# Shaping a nanobody against the acyl carrier protein AcpXL

The target is AcpXL, an acyl carrier protein from Alphaproteobacteria. The site spans a helix bearing both hydrophobic and acidic side chains, the neighbouring loops and a short acidic strand.

Target sequence: MSSIQDRVIRIIAEQAVLEPSDVTLDSTLEDLGIDSLGLVESIFAIEEAFDISVPFNANEPSESDFDISSVRTIVAGIERLIAEQS

Starting nanobody (VHH): EVQLVESGGGLVQAGGSLRLSCAASGFTDAIDSMDWYRQAPGKQRVVVASIYSDGRTMYSNSVKGRFTISRDNAKNTVYLQMNSLKPEDTAVYYCAAIIVDLEAGKLWKYWGQGTQVTVSS

Predicted complex (target, then binder):
Amino acid sequence: MSSIQDRVIRIIAEQAVLEPSDVTLDSTLEDLGIDSLGLVESIFAIEEAFDISVPFNANEPSESDFDISSVRTIVAGIERLIAEQS
Amino acid sequence: EVQLVESGGGLVQAGGSLRLSCAASGFTDAIDSMDWYRQAPGKQRVVVASIYSDGRTMYSNSVKGRFTISRDNAKNTVYLQMNSLKPEDTAVYYCAAIIVDLEAGKLWKYWGQGTQVTVSS
């Protein structure tokens, strides 16, 4: 488990009012009880923690969206953004 | 056609104040949050403040107590009141609109063109 993955999971768990051990990579936002507002709050915390911006302009196809279908896809997306923006 | 238009940037001395505006138009979906970001020369664009569709606000630690985000629903406009400005606040400030599509599993972000804020010592 990467340190980035661990940190993202901790942020998500805090926003969902869960323990980190309750969050798995296969968890969906629905599984965790996170709605649209809870997600944008989590993204704010992640962006501040890693000094990144998620995602880019919707009119730039290579950077138009961010996959939020699971914790796994969120972590993968954050890892990619950190590598690209560092 | 979606548009975000920022205004209110300029040159100000340290300790001064500015008020930024962001007018949103052309959005057909409900916007989940309106955010301000900033990008200093040679640095990443980073989040500064958010106002959510339910009216709650969040601030980065670097601006807490100095900046206030607000919304005028009648004008579909979001503001950033910046007080006690410091030279490190110098950046291009961008407005962003964030739409979450939980059904599609996607997050969409739309950007404005940005407005320059320069804080001199």
């Amino acid at each position: 488990m990467s340190s980035i993955q661990d940190r993202v999971i901790r942020i998500i768990a805090e926003q969902a009012v869960l323990e980190p051990s309750d969050v798995t990579l296969d968890s969906t936002l629905e599984d965790l009880g996170i709605d649209s507002l809870g997600l944008v709050e989590s993204i704010f915390a992640i962006e501040e923690a890693f000094d990144i911006s998620v995602p880019f302009n919707a009119n730039e196809p290579s950077e138009s969206d961010f996959d939020i279908s699971s914790v796994r896809t969120i972590v993968a997306g954050i890892e990619r953004l950190i590598a690209e923006q560092s | 056609e979606v548009q975000l238009v920022e205004s209110g940037g300029g040159l100000v001395q340290a300790g001064g104040s500015l008020r930024l505006s962001c007018a949103a138009s052309g959005f057909t979906d409900a916007i989940d949050s309106m955010d301000w970001y900033r990008q200093a020369p040679g640095k990443q664009r980073v989040v500064v403040a958010s106002i959510y569709s339910d009216g709650r606000t969040m601030y980065s630690n670097s601006v807490k107590g100095r900046f206030t985000i607000s919304r005028d629903n009648a004008k579909n406009t979001v503001y950033l009141q910046m007080n006690s400005l410091k030279p490190e606040d110098t950046a291009v400030y961008y407005c962003a609109a964030i739409i979450v599509d939980l059904e599609a599993g996607k997050l969409w972000k739309y950007w404005g063109q940005g407005t320059q804020v320069t804080v001199s010592s």

All structures and binding effects here are computed predictions, and none is an experimental measurement. Numbering runs sequentially along each chain, with no antibody scheme. Residues belong to the binder unless marked as the target's, and each candidate is built from and compared with the best design so far.

## Candidate 1

Q: In CDR1, S33 grazes target V40, while Y52 in CDR2 rests against target V40 and E41. What do S33->Q and Y52->D do?

A: The predicted effect is strongly negative. No reliable binding pose emerges. An aspartate near target E41 may be repelled, but neither mutation is tested alone.

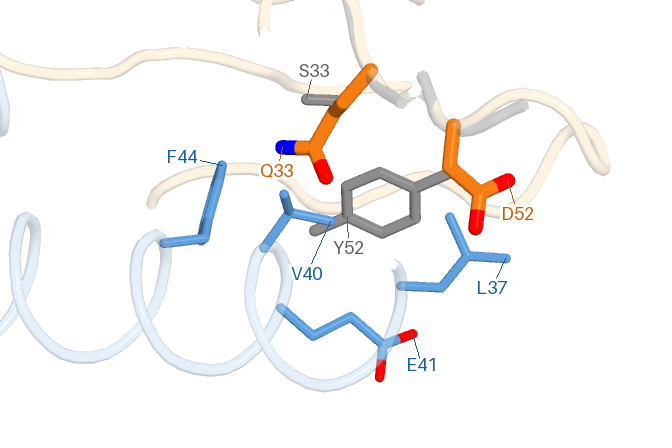
Y52->D and S33->Q laid onto the earlier pose near target V40 and E41, with old side chains gray, new ones orange and target residues blue. In every panel, a dashed line is a polar contact in that particular model; some don't hold up in repeat predictions, and the text doesn't count them.

## Candidate 2

Q: In CDR2, R56 forms a salt bridge with target E41, and Y59 brushes target F44 and E48. How do R56->E and Y59->M fare?

A: The prediction is essentially unchanged, and neither is kept. E56 has no stable partner, and M59 stays peripheral. The salt bridge seems dispensable, since even a charge reversal is tolerated.

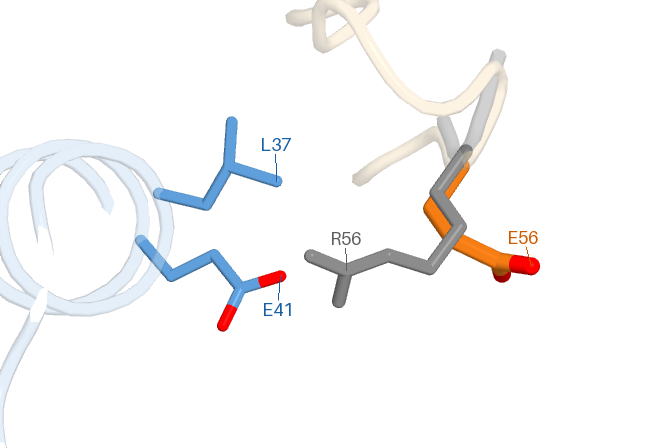
R56->E beside target L37 and E41.

## Candidate 3

Q: In CDR3, I98 grazes target V40. L107 lies against target I43 and P55 and shares a backbone hydrogen bond with target F66. What follows from I98->T and L107->D?

A: A large negative effect is predicted, and the binder cannot be placed with confidence. Burying a charge among the leucine's hydrophobic neighbours is a likely cause, though T98 may contribute.

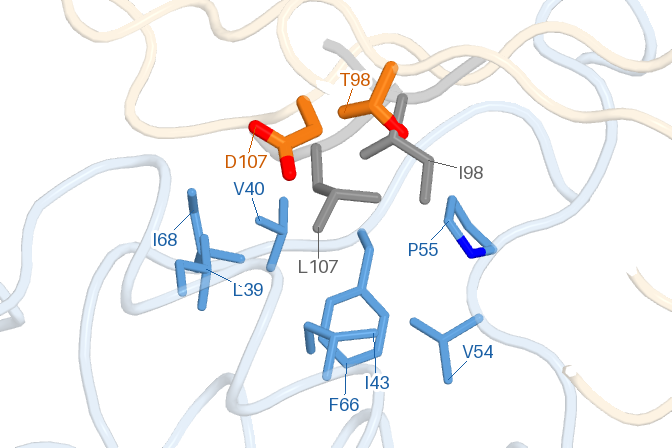
L107->D and I98->T laid onto the earlier pose, with target V40, I43, P55 and F66.

## Candidate 4

Q: S33 lightly touches target V40, and G105 in CDR3 bonds to target I68, backbone to backbone. What about S33->V with G105->W?

A: The predicted effect is negative. V33 meets target V40 and F44, and W105 covers target I68 and S69, but the backbone bond disappears. The bulky indole may keep the loop from seating properly.

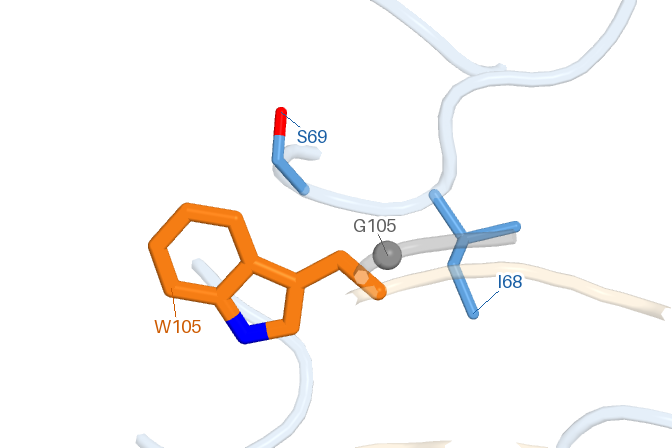
G105->W next to target I68 and S69.

## Candidate 5

Q: This candidate combines S33->Y, beside target V40, with K106->I, K109->Y and Y110->F in CDR3. K106 pairs with target D65, and Y110 touches target A58. K109 pairs with target E47 and bonds to the backbone of target V54 and A58. What is the result?

A: Together they have a negative predicted effect. Y33 meets target V40, I106 stays on target D65, Y109 lies on target V54 and F56, and F110 makes little contact. The new packing probably fails to repay the lost salt bridges and hydrogen bonds.

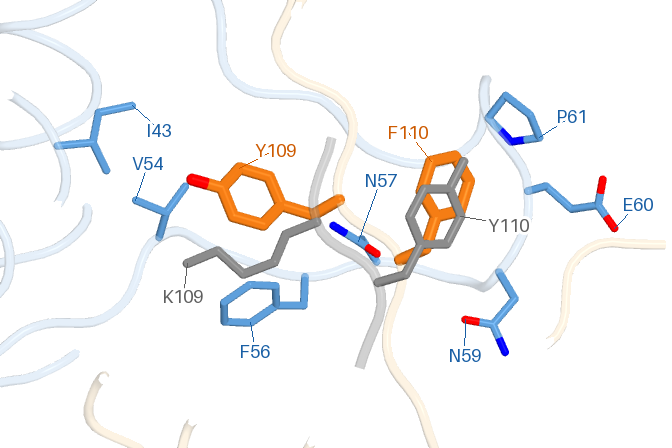
K109->Y and Y110->F near target V54, F56 and N59.

## Candidate 6

Q: Y52 leans on target V40 and E41, while I98 hardly reaches target V40. What happens with Y52->A and I98->M?

A: The predicted effect is positive, and both mutations are carried forward. A52 only grazes target L37, as M98 does target V40 and I43. Elsewhere, S33 settles against target V40 and L107 against target I68. Removing the ring may let the surfaces fit better, though the methionine could share the credit.

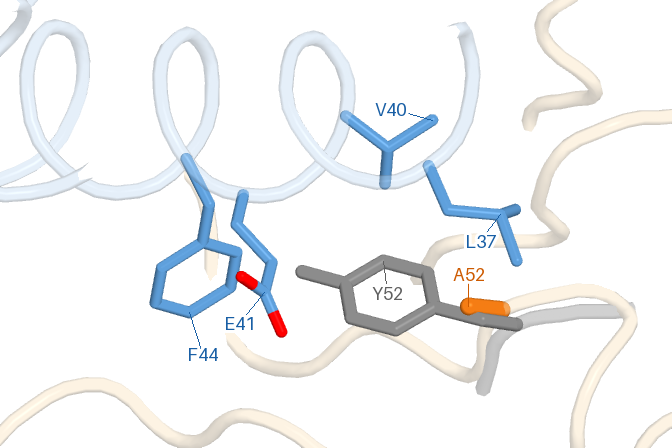
Y52->A facing target L37, V40 and E41.

## Candidate 7

Q: R56 pairs with target E41, and V100 in CDR3 sits against target S36 and L39. How do R56->I and V100->I compare?

A: This pair has a positive predicted effect and joins the best design so far. I56 scarcely touches target E41, while I100 keeps the valine's partners. Its extra carbon may fill that space better, although the contacts alone do not explain the gain.

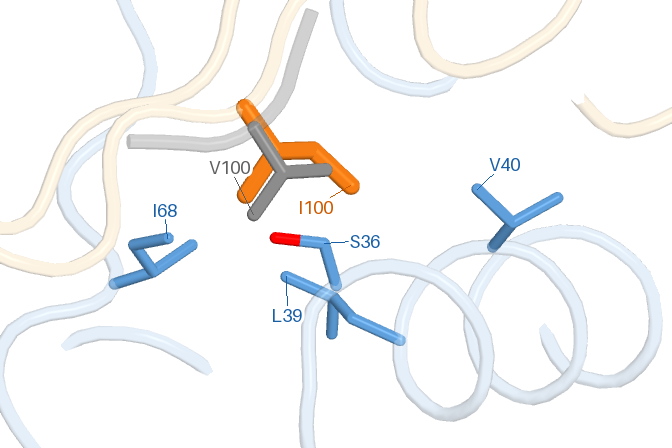
V100->I against target S36 and L39.

## Candidate 8

Q: M98 now rests on target V40 and I43, and K109 engages target E47, V54 and P55. What do M98->P and K109->Y bring?

A: The effect is predicted to be negative. P98 retains only target V40, and Y109 only target P55. Losing the lysine's salt bridge and hydrogen bond is a plausible cause, and proline may also strain the base of CDR3.

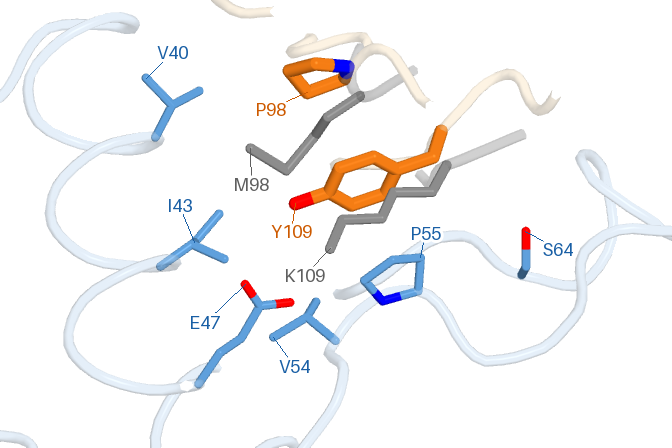
K109->Y and M98->P with target V40, I43, E47 and P55.

## Candidate 9

Q: A52 skims target L37 and V40, and K106 forms a salt bridge with target D65. What comes of A52->I and K106->D?

A: A negative effect is predicted. I52 gains contact with target L37, V40 and E41, but D106 only brushes the strand. Repulsion from target D65 and D67 is likely, and crowding at position 52 may add to it.

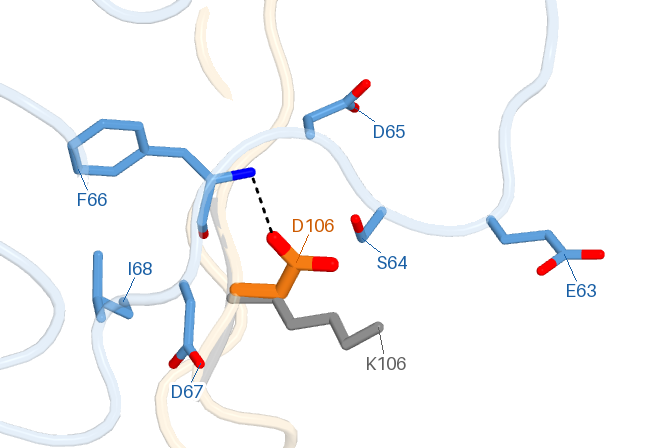
K106->D along the target strand around D65 and D67.

## Candidate 10

Q: M58 in CDR2 touches target E41 and F44, M98 target V40 and I43, and K106 target D65. L107 nestles among target I43, P55, F66 and I68. How do M58->Y, M98->Q, K106->S and L107->W fare?

A: Their predicted effect is strongly negative. Y58 and Q98 each lose a partner, and S106 has no salt bridge. W107 touches target I43, V54 and F66 but lacks the backbone bond. Tryptophan may be too large here, though any of the four could contribute.

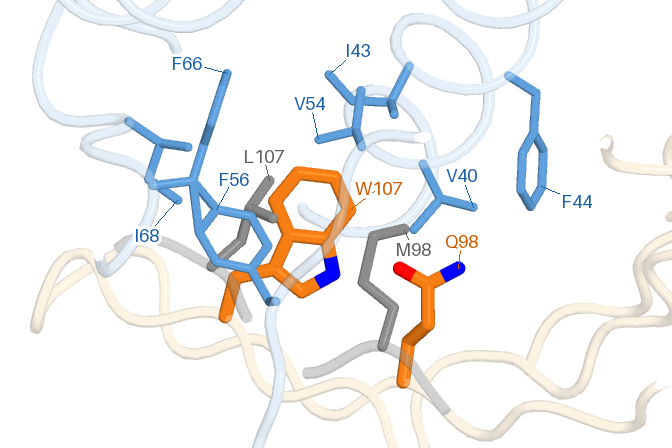
L107->W and M98->Q among target V40, I43, V54 and F66.

## Candidate 11

Q: G105 bonds to the backbone of target I68, while Y110 now has no lasting contact. What do G105->L and Y110->F do?

A: The predicted effect is negative. L105 keeps the bond and lies on target I68 and S69, F110 stays free, and L102 loses target D35. The cause is unclear, but a large residue at 105 may nudge the loop.

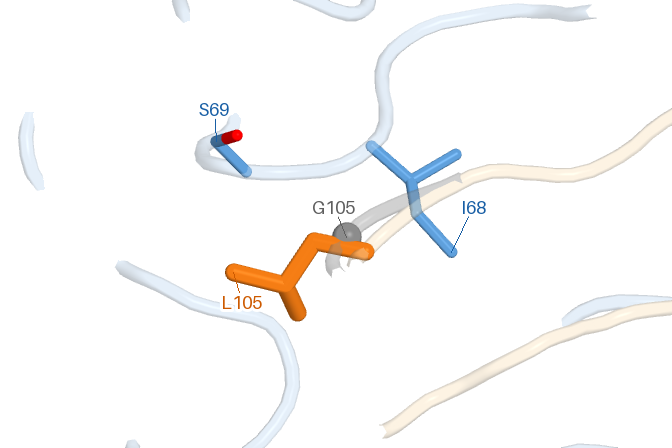
G105->L beside target I68 and S69.

## Candidate 12

Q: I56 grazes target E41, I100 touches target S36 and L39, L102 touches target D35 and S36, and L107 fills its hydrophobic pocket. What follows from I56->V, I100->L, L102->V and L107->V?

A: These conservative swaps have a large negative predicted effect. V56 and L100 keep their partners, but V102 loosens, and V107 holds only target I68, losing the backbone bond to target F66. Valine seems too short at one or both CDR3 positions.

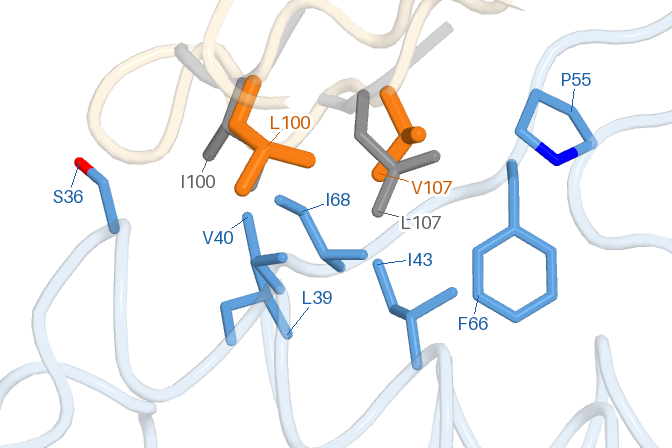
L107->V and I100->L with target L39, I43, F66 and I68.

## Candidate 13

Q: In CDR2, S53 grazes target L37 and D54 rests on it, while G105 and K106 hold target I68 and D65 respectively. What about S53->N, D54->N, G105->Y and K106->Q?

A: The predicted effect is sharply negative. N53 has no steady partner, and N54 stays on target L37. Y105 keeps its backbone bond and covers target I68 and S69, while Q106 touches target D65 without a salt bridge. Bulk at 105 and an uncompensated loss at 106 may add up.

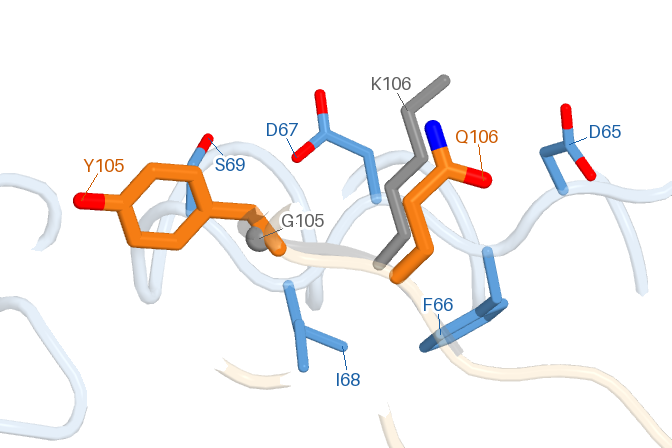
G105->Y and K106->Q near target D65, I68 and S69.

## Candidate 14

Q: A52 barely reaches target L37 and V40, and I100 lies on target S36 and L39. What happens when A52->Y and I100->V restore the starting residues?

A: A strongly negative effect is predicted. Both recover their original contacts, but L107 loses target I68, and D54 comes close to the like charge of target E41. This suggests that A52, I100 or both contribute to the earlier gains.

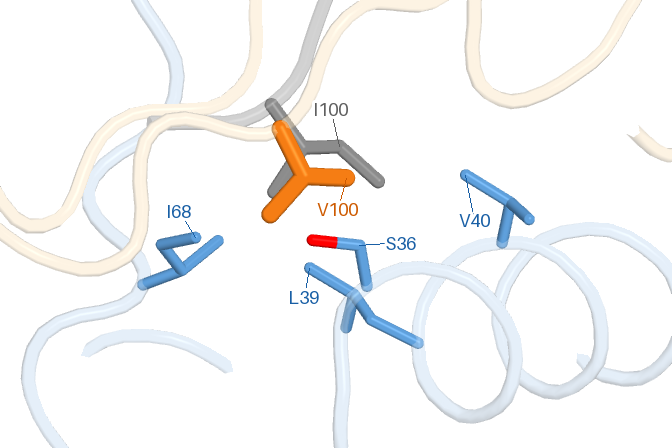
I100->V beside target S36 and L39.

## Candidate 15

Q: D32 in CDR1 skims target S36, L37 and V40, D54 touches target L37, L107 occupies its pocket, and Y110 is free. How do D32->Y, D54->N, L107->Y and Y110->F perform?

A: The predicted effect is negative, and large. Y32 meets target S36, while N54 and F110 change little. Y107 keeps the leucine's contacts and adds a hydrogen bond to the backbone of target V54. The contacts do not explain the drop, although burying a larger, polar ring may be costly.

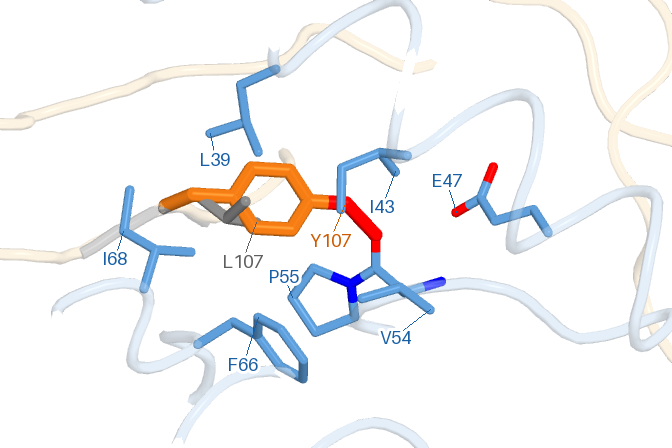
L107->Y among target I43, V54, P55, F66 and I68.

## Candidate 16

Q: I56 hardly touches target E41, and K109 bonds to target E47 and the backbone of target V54. What do I56->R and K109->R change?

A: The predicted effect is about neutral, so the best design so far stands. R56 regains its salt bridge with target E41, and R109 keeps both polar links. Either basic residue appears to serve at 109, and the bridge at 56 again seems optional.

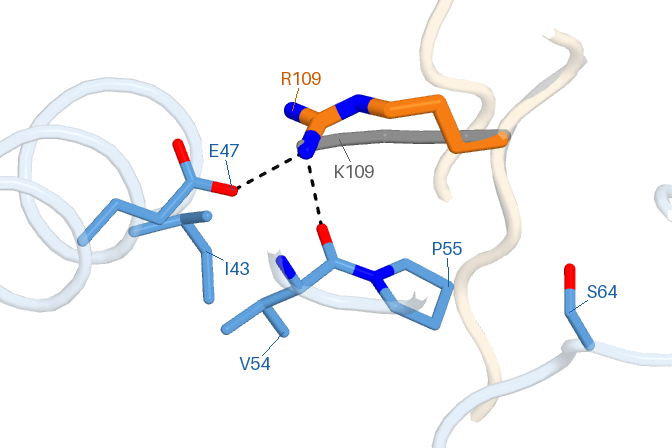
K109->R with target E47, V54 and P55.

## Candidate 17

Q: M98 lies on target V40 and I43, and L107 on target I43, P55, F66 and I68. What results from M98->W and L107->Y?

A: The pair has a strongly negative predicted effect. The pose shifts: W98 adds target F44, while Y107 sits on target L39, F66 and I68 without its backbone bond. The two rings probably overfill the centre of the interface.

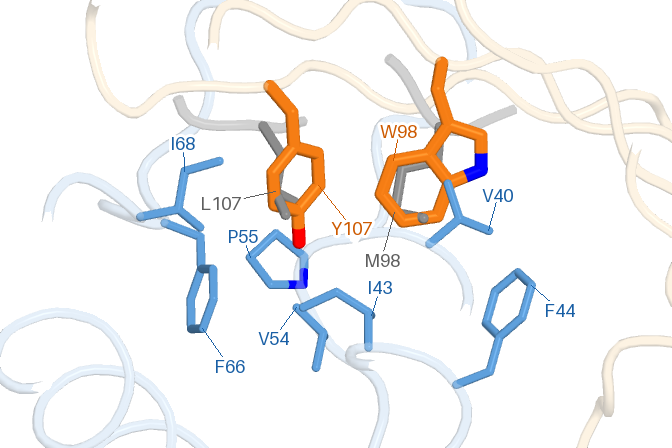
L107->Y and M98->W near target V40, I43, F44 and F66.

## Candidate 18

Q: S53 brushes target L37, and Y59 brushes target F44 and E48. What is the effect of S53->M and Y59->L?

A: The prediction hardly moves, and neither is retained. M53 finds no steady partner, and L59 only grazes target F44. Both positions seem too peripheral to matter much.

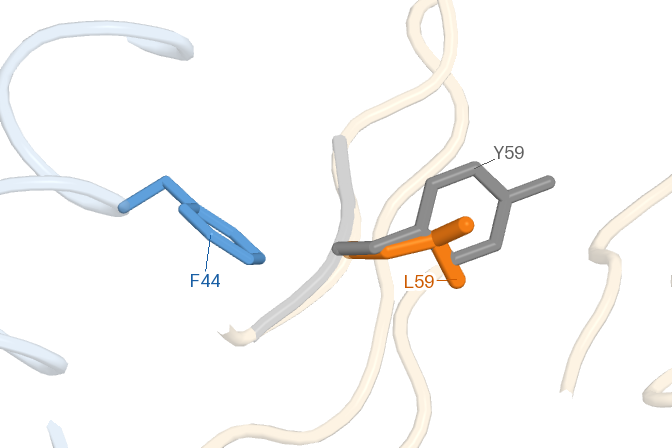
Y59->L near target F44.

## Candidate 19

Q: T28 in CDR1 and Y110 lack stable contacts, G105 bonds to target I68, and K106 pairs with target D65. How do T28->I, G105->A, K106->W and Y110->F fare?

A: The predicted effect is positive, and all four are kept. A105 preserves the backbone bond while touching target I68 and S69. W106 hydrogen-bonds to target D65 and lies along target D65, F66 and D67. F110 reaches target E63, I28 stays free, and K109 gains a backbone bond with target S64. The indole plausibly replaces the salt bridge with broader contact, but no mutation is isolated.

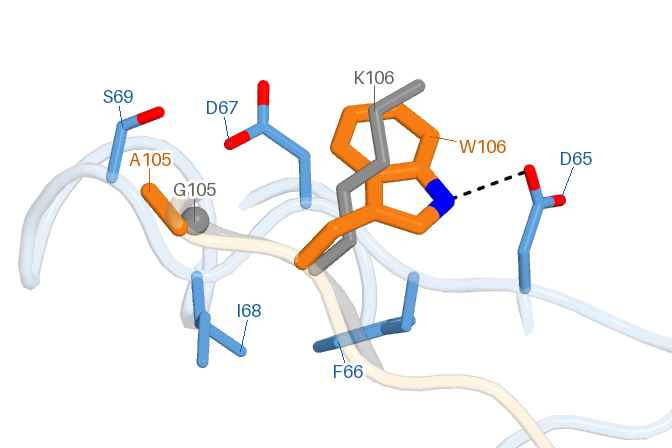
K106->W and G105->A along target D65, F66, D67, I68 and S69.

## What this target wants

Candidate 19 is the best design overall, with predicted binding far better than at the start. It carries T28->I, Y52->A, R56->I, I98->M, V100->I, G105->A, K106->W and Y110->F.

Final sequence: EVQLVESGGGLVQAGGSLRLSCAASGFIDAIDSMDWYRQAPGKQRVVVASIASDGITMYSNSVKGRFTISRDNAKNTVYLQMNSLKPEDTAVYYCAAMIIDLEAAWLWKFWGQGTQVTVSS

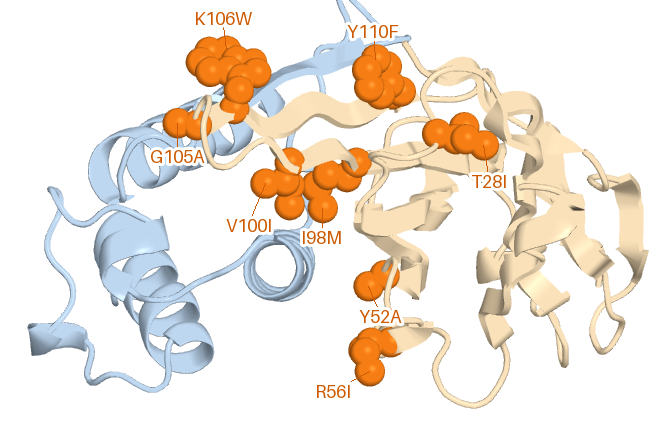
The final complex, with the target pale blue, the binder pale orange and side chains that differ from the start as orange spheres.

Because the mutations come in groups, preferences at single positions are inferences. The predictions favor a CDR3 that bonds to the backbone of target S64, F66 and I68. They favor leucine at 107 among target I43, P55, F66 and I68, and lysine or arginine at 109 opposite target E47. Position 105 suits a small residue, and 106 suits tryptophan or lysine, each able to bond to target D65.

Along the helix, the predictions favor alanine at 52, methionine at 98 and isoleucine at 100. The unchanged V47, S50 and M58 cover target F44, and Y37 hydrogen-bonds to target E47. Positions 53, 56 and 59 appear tolerant.

The predictions disfavor charged, shorter or aromatic residues at 107, tyrosine at 109, bulk at 52 or 105, and aspartate at 52 or 106, where it faces the target's own acidic side chains.